The starting design is a 68-residue minibinder that sets three helices against its target, a bacterial DUF6985 domain-containing protein.

Target sequence: MLHDIFGEITFDIGWKRETDISLFGKNYTVKLKIQAYFEEDGITQEQEKSYLAYREDEAGKLHAAEALLRSYSDAPTTRFCPKTLLFGRDGSCALLFDDVEEPEEGIAVCLLPEEKVVSQDEYL

Starting binder sequence: DEYEEKLIKFIEESIQKFKKGEYNEDRIDSALSILKVFSDKGPKFKPLREELLTLRRKIRRRKREENQ

Folding the sequences together gives this model.
Amino acid sequence: MLHDIFGEITFDIGWKRETDISLFGKNYTVKLKIQAYFEEDGITQEQEKSYLAYREDEAGKLHAAEALLRSYSDAPTTRFCPKTLLFGRDGSCALLFDDVEEPEEGIAVCLLPEEKVVSQDEYL
Amino acid sequence: DEYEEKLIKFIEESIQKFKKGEYNEDRIDSALSILKVFSDKGPKFKPLREELLTLRRKIRRRKREENQ
């Protein structure tokens, strides 16, 4: 479907499309996922507001993610690979990474409502 | 309520699909988010969450082995 805010998205256990981000001077194509359980759930006002807030200061949000990853690891560019930019039903926003040191779990870099790093087991 | 029952059915169906070898990380992640919302509704949801986290780790281990 073509959404006024999110663009062209498809429903497959949540609303999805690809998006590009820059971290540590490198470009990545990641999955933009807007959490929903059923197609009729639609997209919440909280999700719309959080995405607009993210887009309003995308460079700032991504620089905050870089700082958080540096505080978490001495070698973040070799350890972490971004995979999913996730918008939860409540408007939470996190960037999910594969982690070569914890490959079965990975980490989440939370950006909204607060900035922190947690394991994906804890975040999900 | 009726919506809550629909969400619980989503979780149950997700677990059954995995047991049949139908692996879908997005479905597991969505089921986990439902369980997080319902974490204060009763003690039965903690074991389901642990089961789904175990399944998620298994799927991710399989993907890593395929990409070696």

On the binder's first helix, Tyr3, Lys6, Leu7 and Phe10 gather around the target's Phe38. On the second, Asp26 pairs with the target's Lys16, Lys31 and Lys33, while Asp29 and Leu32 lie against the target's Leu124. The third presents arginines to an acidic surface formed by the target's Asp98, Glu104, Glu105 and Asp121.

Every structure and binding outcome here is a computer prediction, not a measurement. Each trial makes replacements in the binder and is compared with the incumbent, the best design so far.

Trial 1 makes the replacements Lys6 to Arg and Phe38 to Glu, and the predicted call is weaker binding. Arg6 repeats lysine's packing on the target's Phe38 and salt bridge to its Glu40. Binder position 38, previously without a steady contact, now hydrogen-bonds to the target's Tyr37, but the binder's Ser33 loses its bond to that residue, so the gain may be merely an exchange.

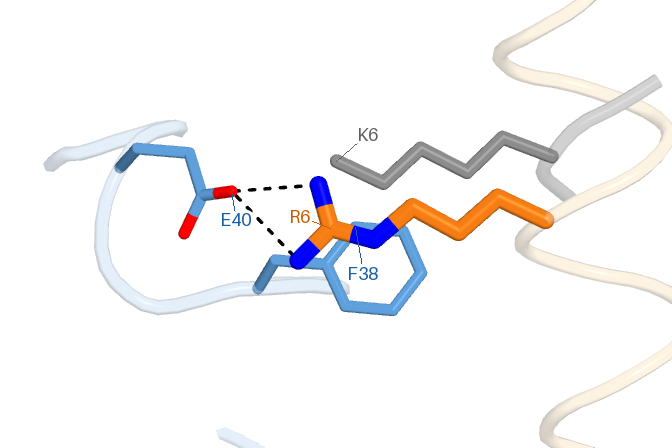
Lys6 to Arg beside the target's Phe38 and Glu40, with the old side chain gray, the new one orange and target residues blue. Only one of the repeated predictions is pictured each time, with dashes for its possible hydrogen bonds; the description keeps to bonds found in a majority of the models.

Trial 2 pairs Lys6 to Arg with Ser14 to Gln, which would seem to leave predicted affinity lower. Arg6 keeps the same partners, and the longer Gln14 reaches the target's Ile13. The binder's Ser33 again lets go of the target's Tyr37, and its Asp26 sits near the target's like-charged Asp12, shifts that may offset the added packing.

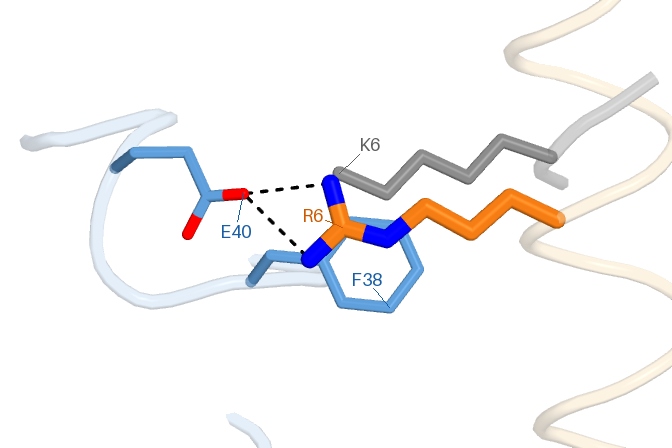
Lys6 to Arg with the target's Phe38 and Glu40.

In trial 3, with Ser14 to Gln and Lys36 to Asn, modelled binding appears diminished. Gln14 only grazes the target's Ile13. Lys36 hydrogen-bonds to the backbone of the target's Glu122 and Tyr123, whereas the shorter, neutral asparagine gives up Glu122 and rests on Leu124. Reach or charge may matter here.

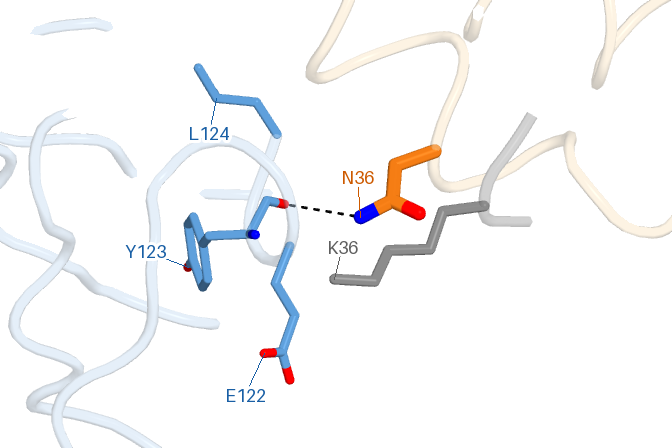
Lys36 to Asn with the target's Glu122, Tyr123 and Leu124.

For trial 4, Arg49 to Leu and Arg60 to Tyr, the prediction is weakened binding. Leucine cannot make Arg49's hydrogen bonds to the backbone of the target's Asp121 and Leu124. Tyr60 packs on the target's Glu104 and Glu105 but forfeits the salt bridge to Asp98. Stripping positive charge from opposite an acidic surface is a plausible cost.

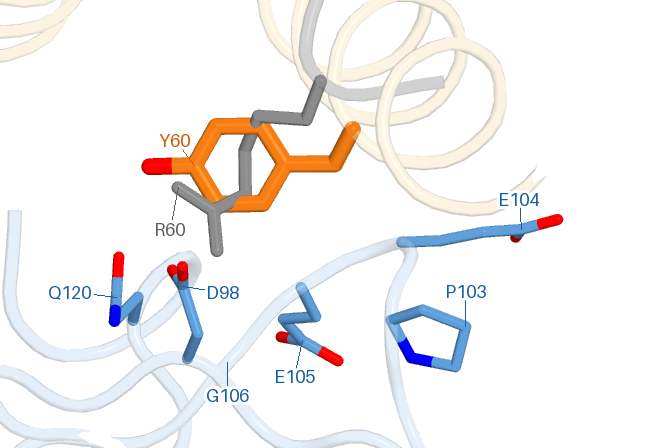
Arg60 to Tyr near the target's Asp98, Glu104 and Glu105.

Trial 5 brings Ile34 to Leu and Leu53 to Tyr, and computed affinity would seem to end up lower. Leu34 lies on the target's Tyr37 as isoleucine did. Tyr53 adds hydrogen bonds to the backbone of the target's Asp121 and Leu124, but the binder's Arg49 loses its bond to Asp121, suggesting competition for one partner.

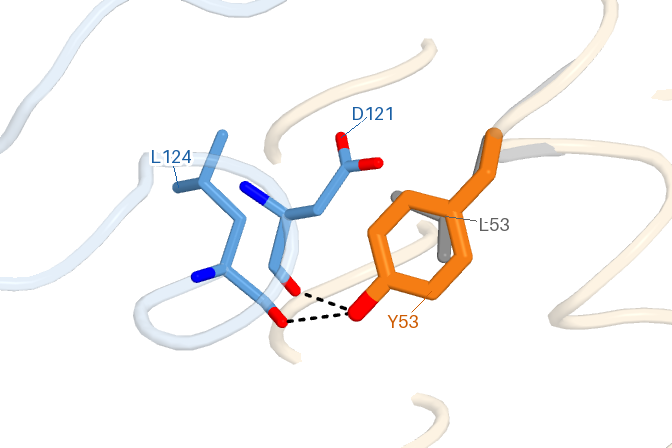
Leu53 to Tyr with the target's Asp121 and Leu124.

With Arg56 to Asn and Arg64 to Lys in trial 6, predicted binding appears reduced. Arg56 hydrogen-bonds to the target's Gln120 and Glu105 backbone and packs on Leu124; asparagine holds none of these, the likeliest cost. Lys64 stays on the target's Pro103 and adds a bond to the Val100 backbone.

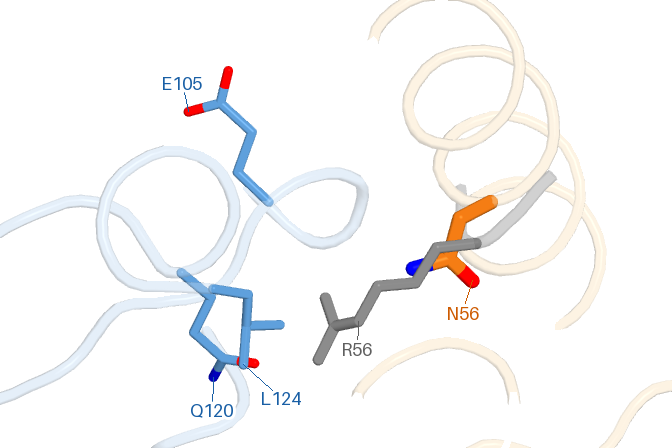
Arg56 to Asn with the target's Glu105, Gln120 and Leu124.

Trial 7 combines Leu53 to Lys and Arg64 to His, and the computed call is weaker binding. His64 keeps the contact with the target's Pro103. Lys53 gains a hydrogen bond to the backbone of the target's Asp121 while the binder's Arg49 loses one, echoing the exchange in trial 5.

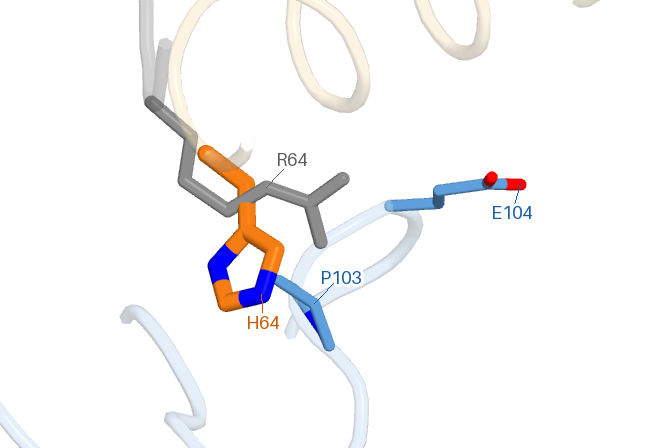
Arg64 to His with the target's Pro103 and Glu104.

In trial 8, Ala31 to Val and Arg64 to Tyr would seem to leave predicted affinity higher. Valine reaches the target's Ile13, which alanine did not steadily touch, and tyrosine takes over the packing on the target's Pro103. A branched hydrocarbon suits isoleucine and an aromatic ring suits proline, so either could contribute. Both replacements enter the incumbent.

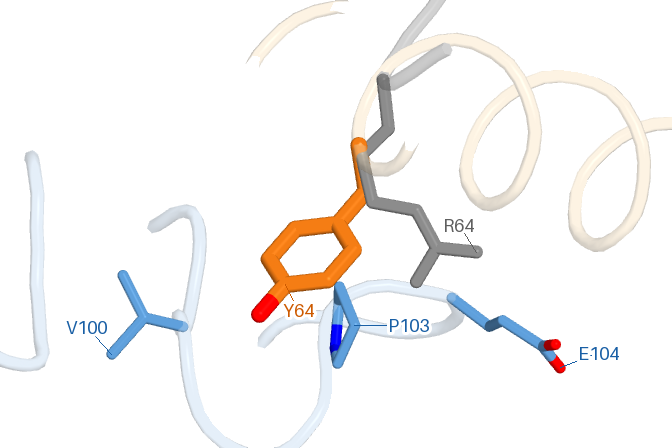
Arg64 to Tyr with the target's Val100, Pro103 and Glu104.

In the presence of Leu32 to Tyr and Leu53 to His, trial 9's modelled binding appears diminished. Tyr32 remains on the target's Leu124, and His53 adds a hydrogen bond to its Asp121. The binder's Asp29 loses touch with Leu124, perhaps crowded by the rings, though the contacts offer no clear explanation.

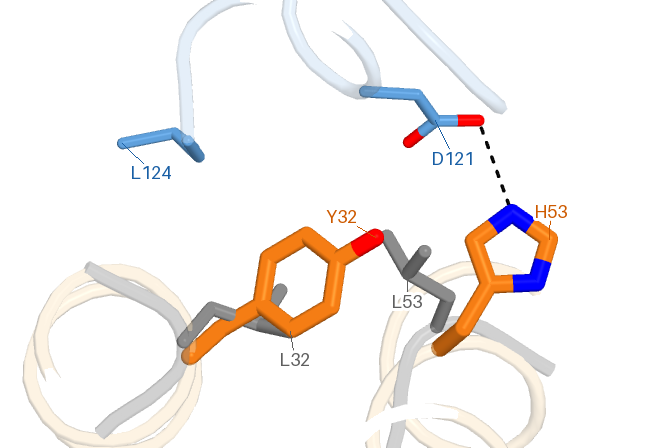
Leu32 to Tyr and Leu53 to His with the target's Asp121 and Leu124.

For trial 10, Ser39 to Pro and Tyr64 to Arg, the prediction is greatly weakened binding. Neither residue at binder position 39 steadily touches the target, and Arg64 still packs on the target's Pro103. Proline lacks the backbone hydrogen a helix needs and may distort the second helix, but its effect cannot be separated from losing the tyrosine.

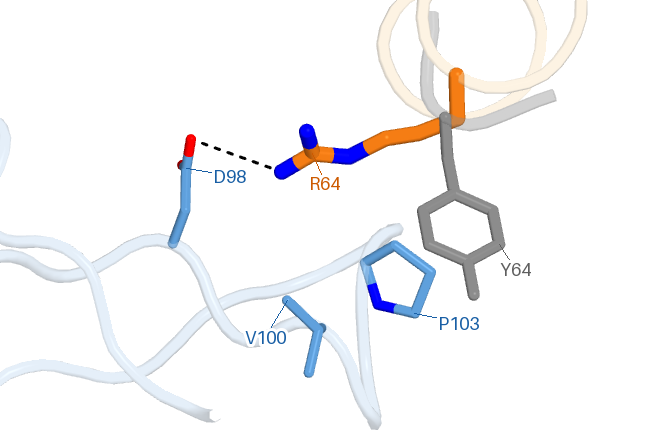
Tyr64 to Arg with the target's Asp98, Val100 and Pro103.

Trial 11 joins Leu32 to Tyr with Arg56 to Tyr, which would seem to leave computed affinity much lower. Tyr32 adds packing and a backbone hydrogen bond at the target's Asp121. Tyr56, however, only brushes the target's Gln120 and Leu124, abandoning arginine's bonds to Gln120 and Glu105. As in trial 6, a long, charged donor seems hard to replace.

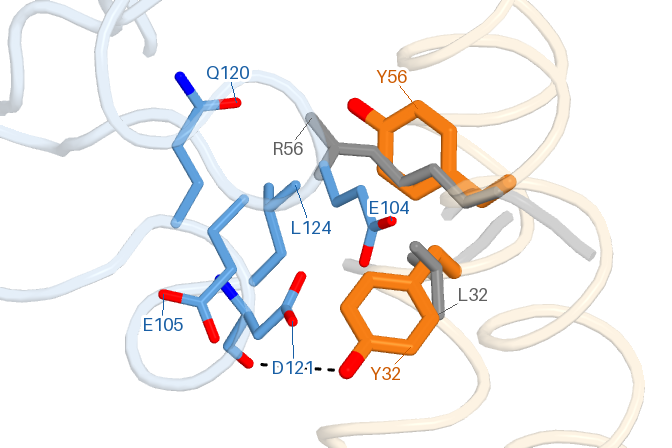
Arg56 to Tyr and Leu32 to Tyr with the target's Glu105, Gln120, Asp121 and Leu124.

With Lys6 to Arg and Ser14 to Gln in trial 12, predicted binding appears enhanced. Arg6 keeps the target's Phe38 and Glu40, Gln14 gains its Ile13, and nothing is lost elsewhere. This pair fared worse in trial 2, before the binder carried Val31 and Tyr64, so its value apparently depends on the background. Both replacements are carried forward.

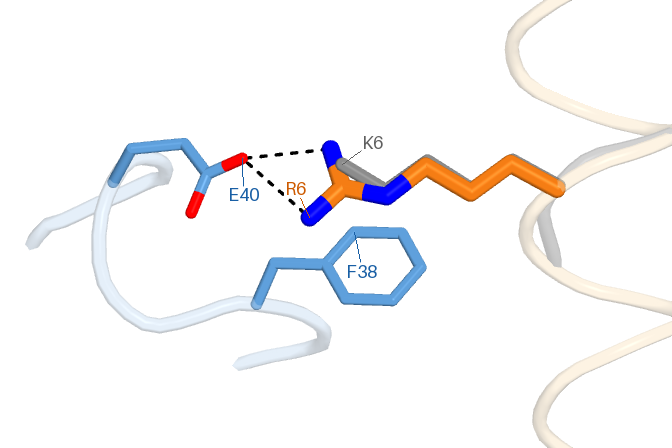
Lys6 to Arg against the target's Phe38 and Glu40.

Trial 13 makes Asp29 to Ile and Phe38 to Glu, and the predicted call is improved binding. Aspartate placed a charge against the target's hydrophobic Leu124; isoleucine packs on both that residue and Leu96, a more natural match. Glu38 keeps the packing that phenylalanine now makes on the target's Tyr37 and adds a hydrogen bond. Neither is tested alone, and both join the incumbent.

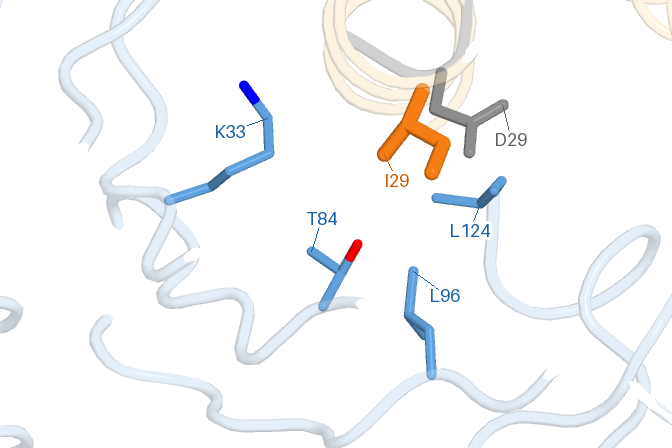
Asp29 to Ile with the target's Lys33, Thr84, Leu96 and Leu124.

In trial 14, Asp26 to Thr and Leu32 to Tyr would seem to leave modelled affinity lower. Threonine avoids repelling the target's Asp12 and hydrogen-bonds to its Lys33, but sacrifices the salt bridges to Lys16 and Lys33. Tyr32 again reaches the target's Asp121. The lost charge pairing may be responsible, although Tyr32 has accompanied a decline each time.

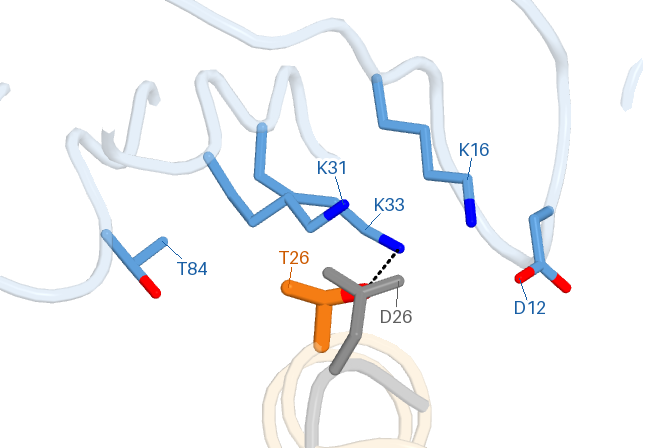
Asp26 to Thr with the target's Asp12, Lys16, Lys31 and Lys33.

In trial 15, with Arg27 to Glu and Lys36 to Asn, predicted binding appears sharply diminished. Glu27 still packs on the target's Asp12 and Ile13, but a salt bridge with Asp12 becomes a meeting of like charges, a likely penalty. Asn36 trades packing on the target's Tyr123 for a bond to its backbone.

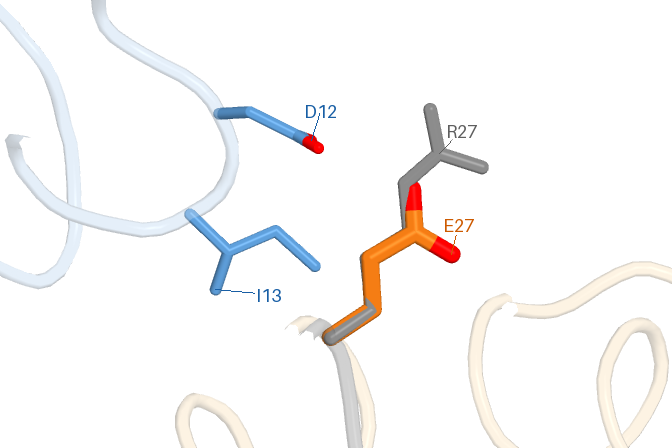
Arg27 to Glu with the target's Asp12 and Ile13.

For trial 16, Leu7 to Pro and Ser33 to Ala, the computed call is far weaker binding. Pro7 loses leucine's packing on the target's Tyr37 and Phe38, and the binder's Tyr3 also comes away, consistent with a disturbed first helix. Ala33 keeps its backbone bond to the target's Gln35 but lacks the hydroxyl for the side-chain bond.

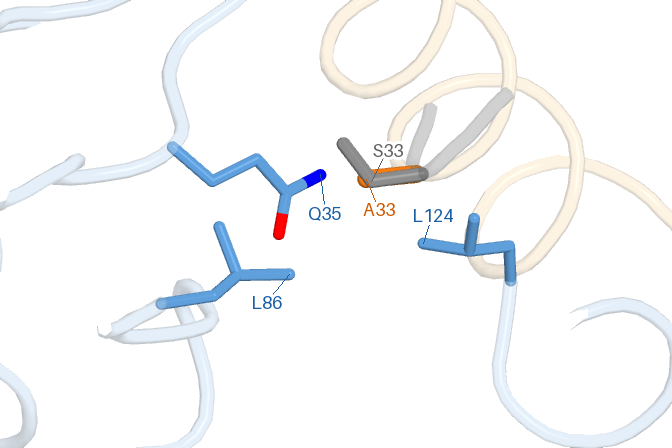
Ser33 to Ala with the target's Gln35, Leu86 and Leu124.

The best design is the incumbent from trial 13, carrying Arg6, Gln14, Ile29, Val31, Glu38 and Tyr64. Its interface is confidently modelled, and it is predicted to bind far better than the start.

Final binder sequence: DEYEERLIKFIEEQIQKFKKGEYNEDRIISVLSILKVESDKGPKFKPLREELLTLRRKIRRRKYEENQ

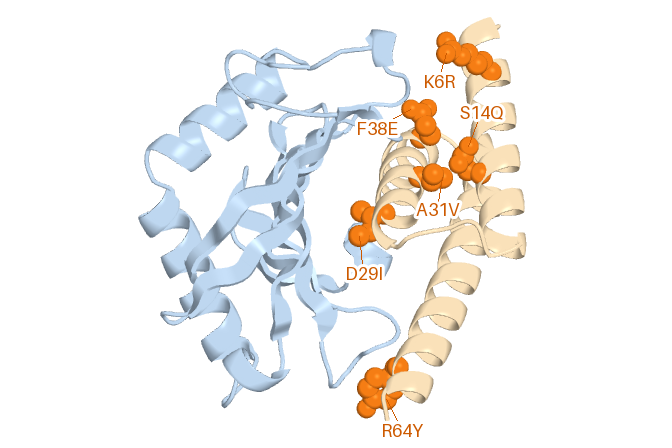
The final complex, with the target pale blue, the binder pale orange and side chains that differ from the start as orange spheres.

Against this target, the predictions favor fuller packing on exposed nonpolar residues. That means binder Tyr3, Leu7 and Phe10 around the target's Phe38, Val31 and Gln14 on its Ile13, Ile29 and Leu32 on its Leu124, and Tyr64 on its Pro103. They also favor matched charges: binder Asp26 facing the target's lysines, Arg27 facing its Asp12, Arg6 facing its Glu40, and arginines at 49, 56, 57, 60 and 61 along its acidic surface. Binder Ser33, Lys36 and Glu38 supply polar side chains beside the target's Gln35, Tyr123 and Tyr37, respectively.

Because replacements come in pairs, these preferences are inferences. The predictions discourage proline in the helices, reversing the charge at binder position 27, removing the interface arginines at 49, 56 and 60, and swapping Leu32 or Leu53 for larger polar residues, even when these add hydrogen bonds.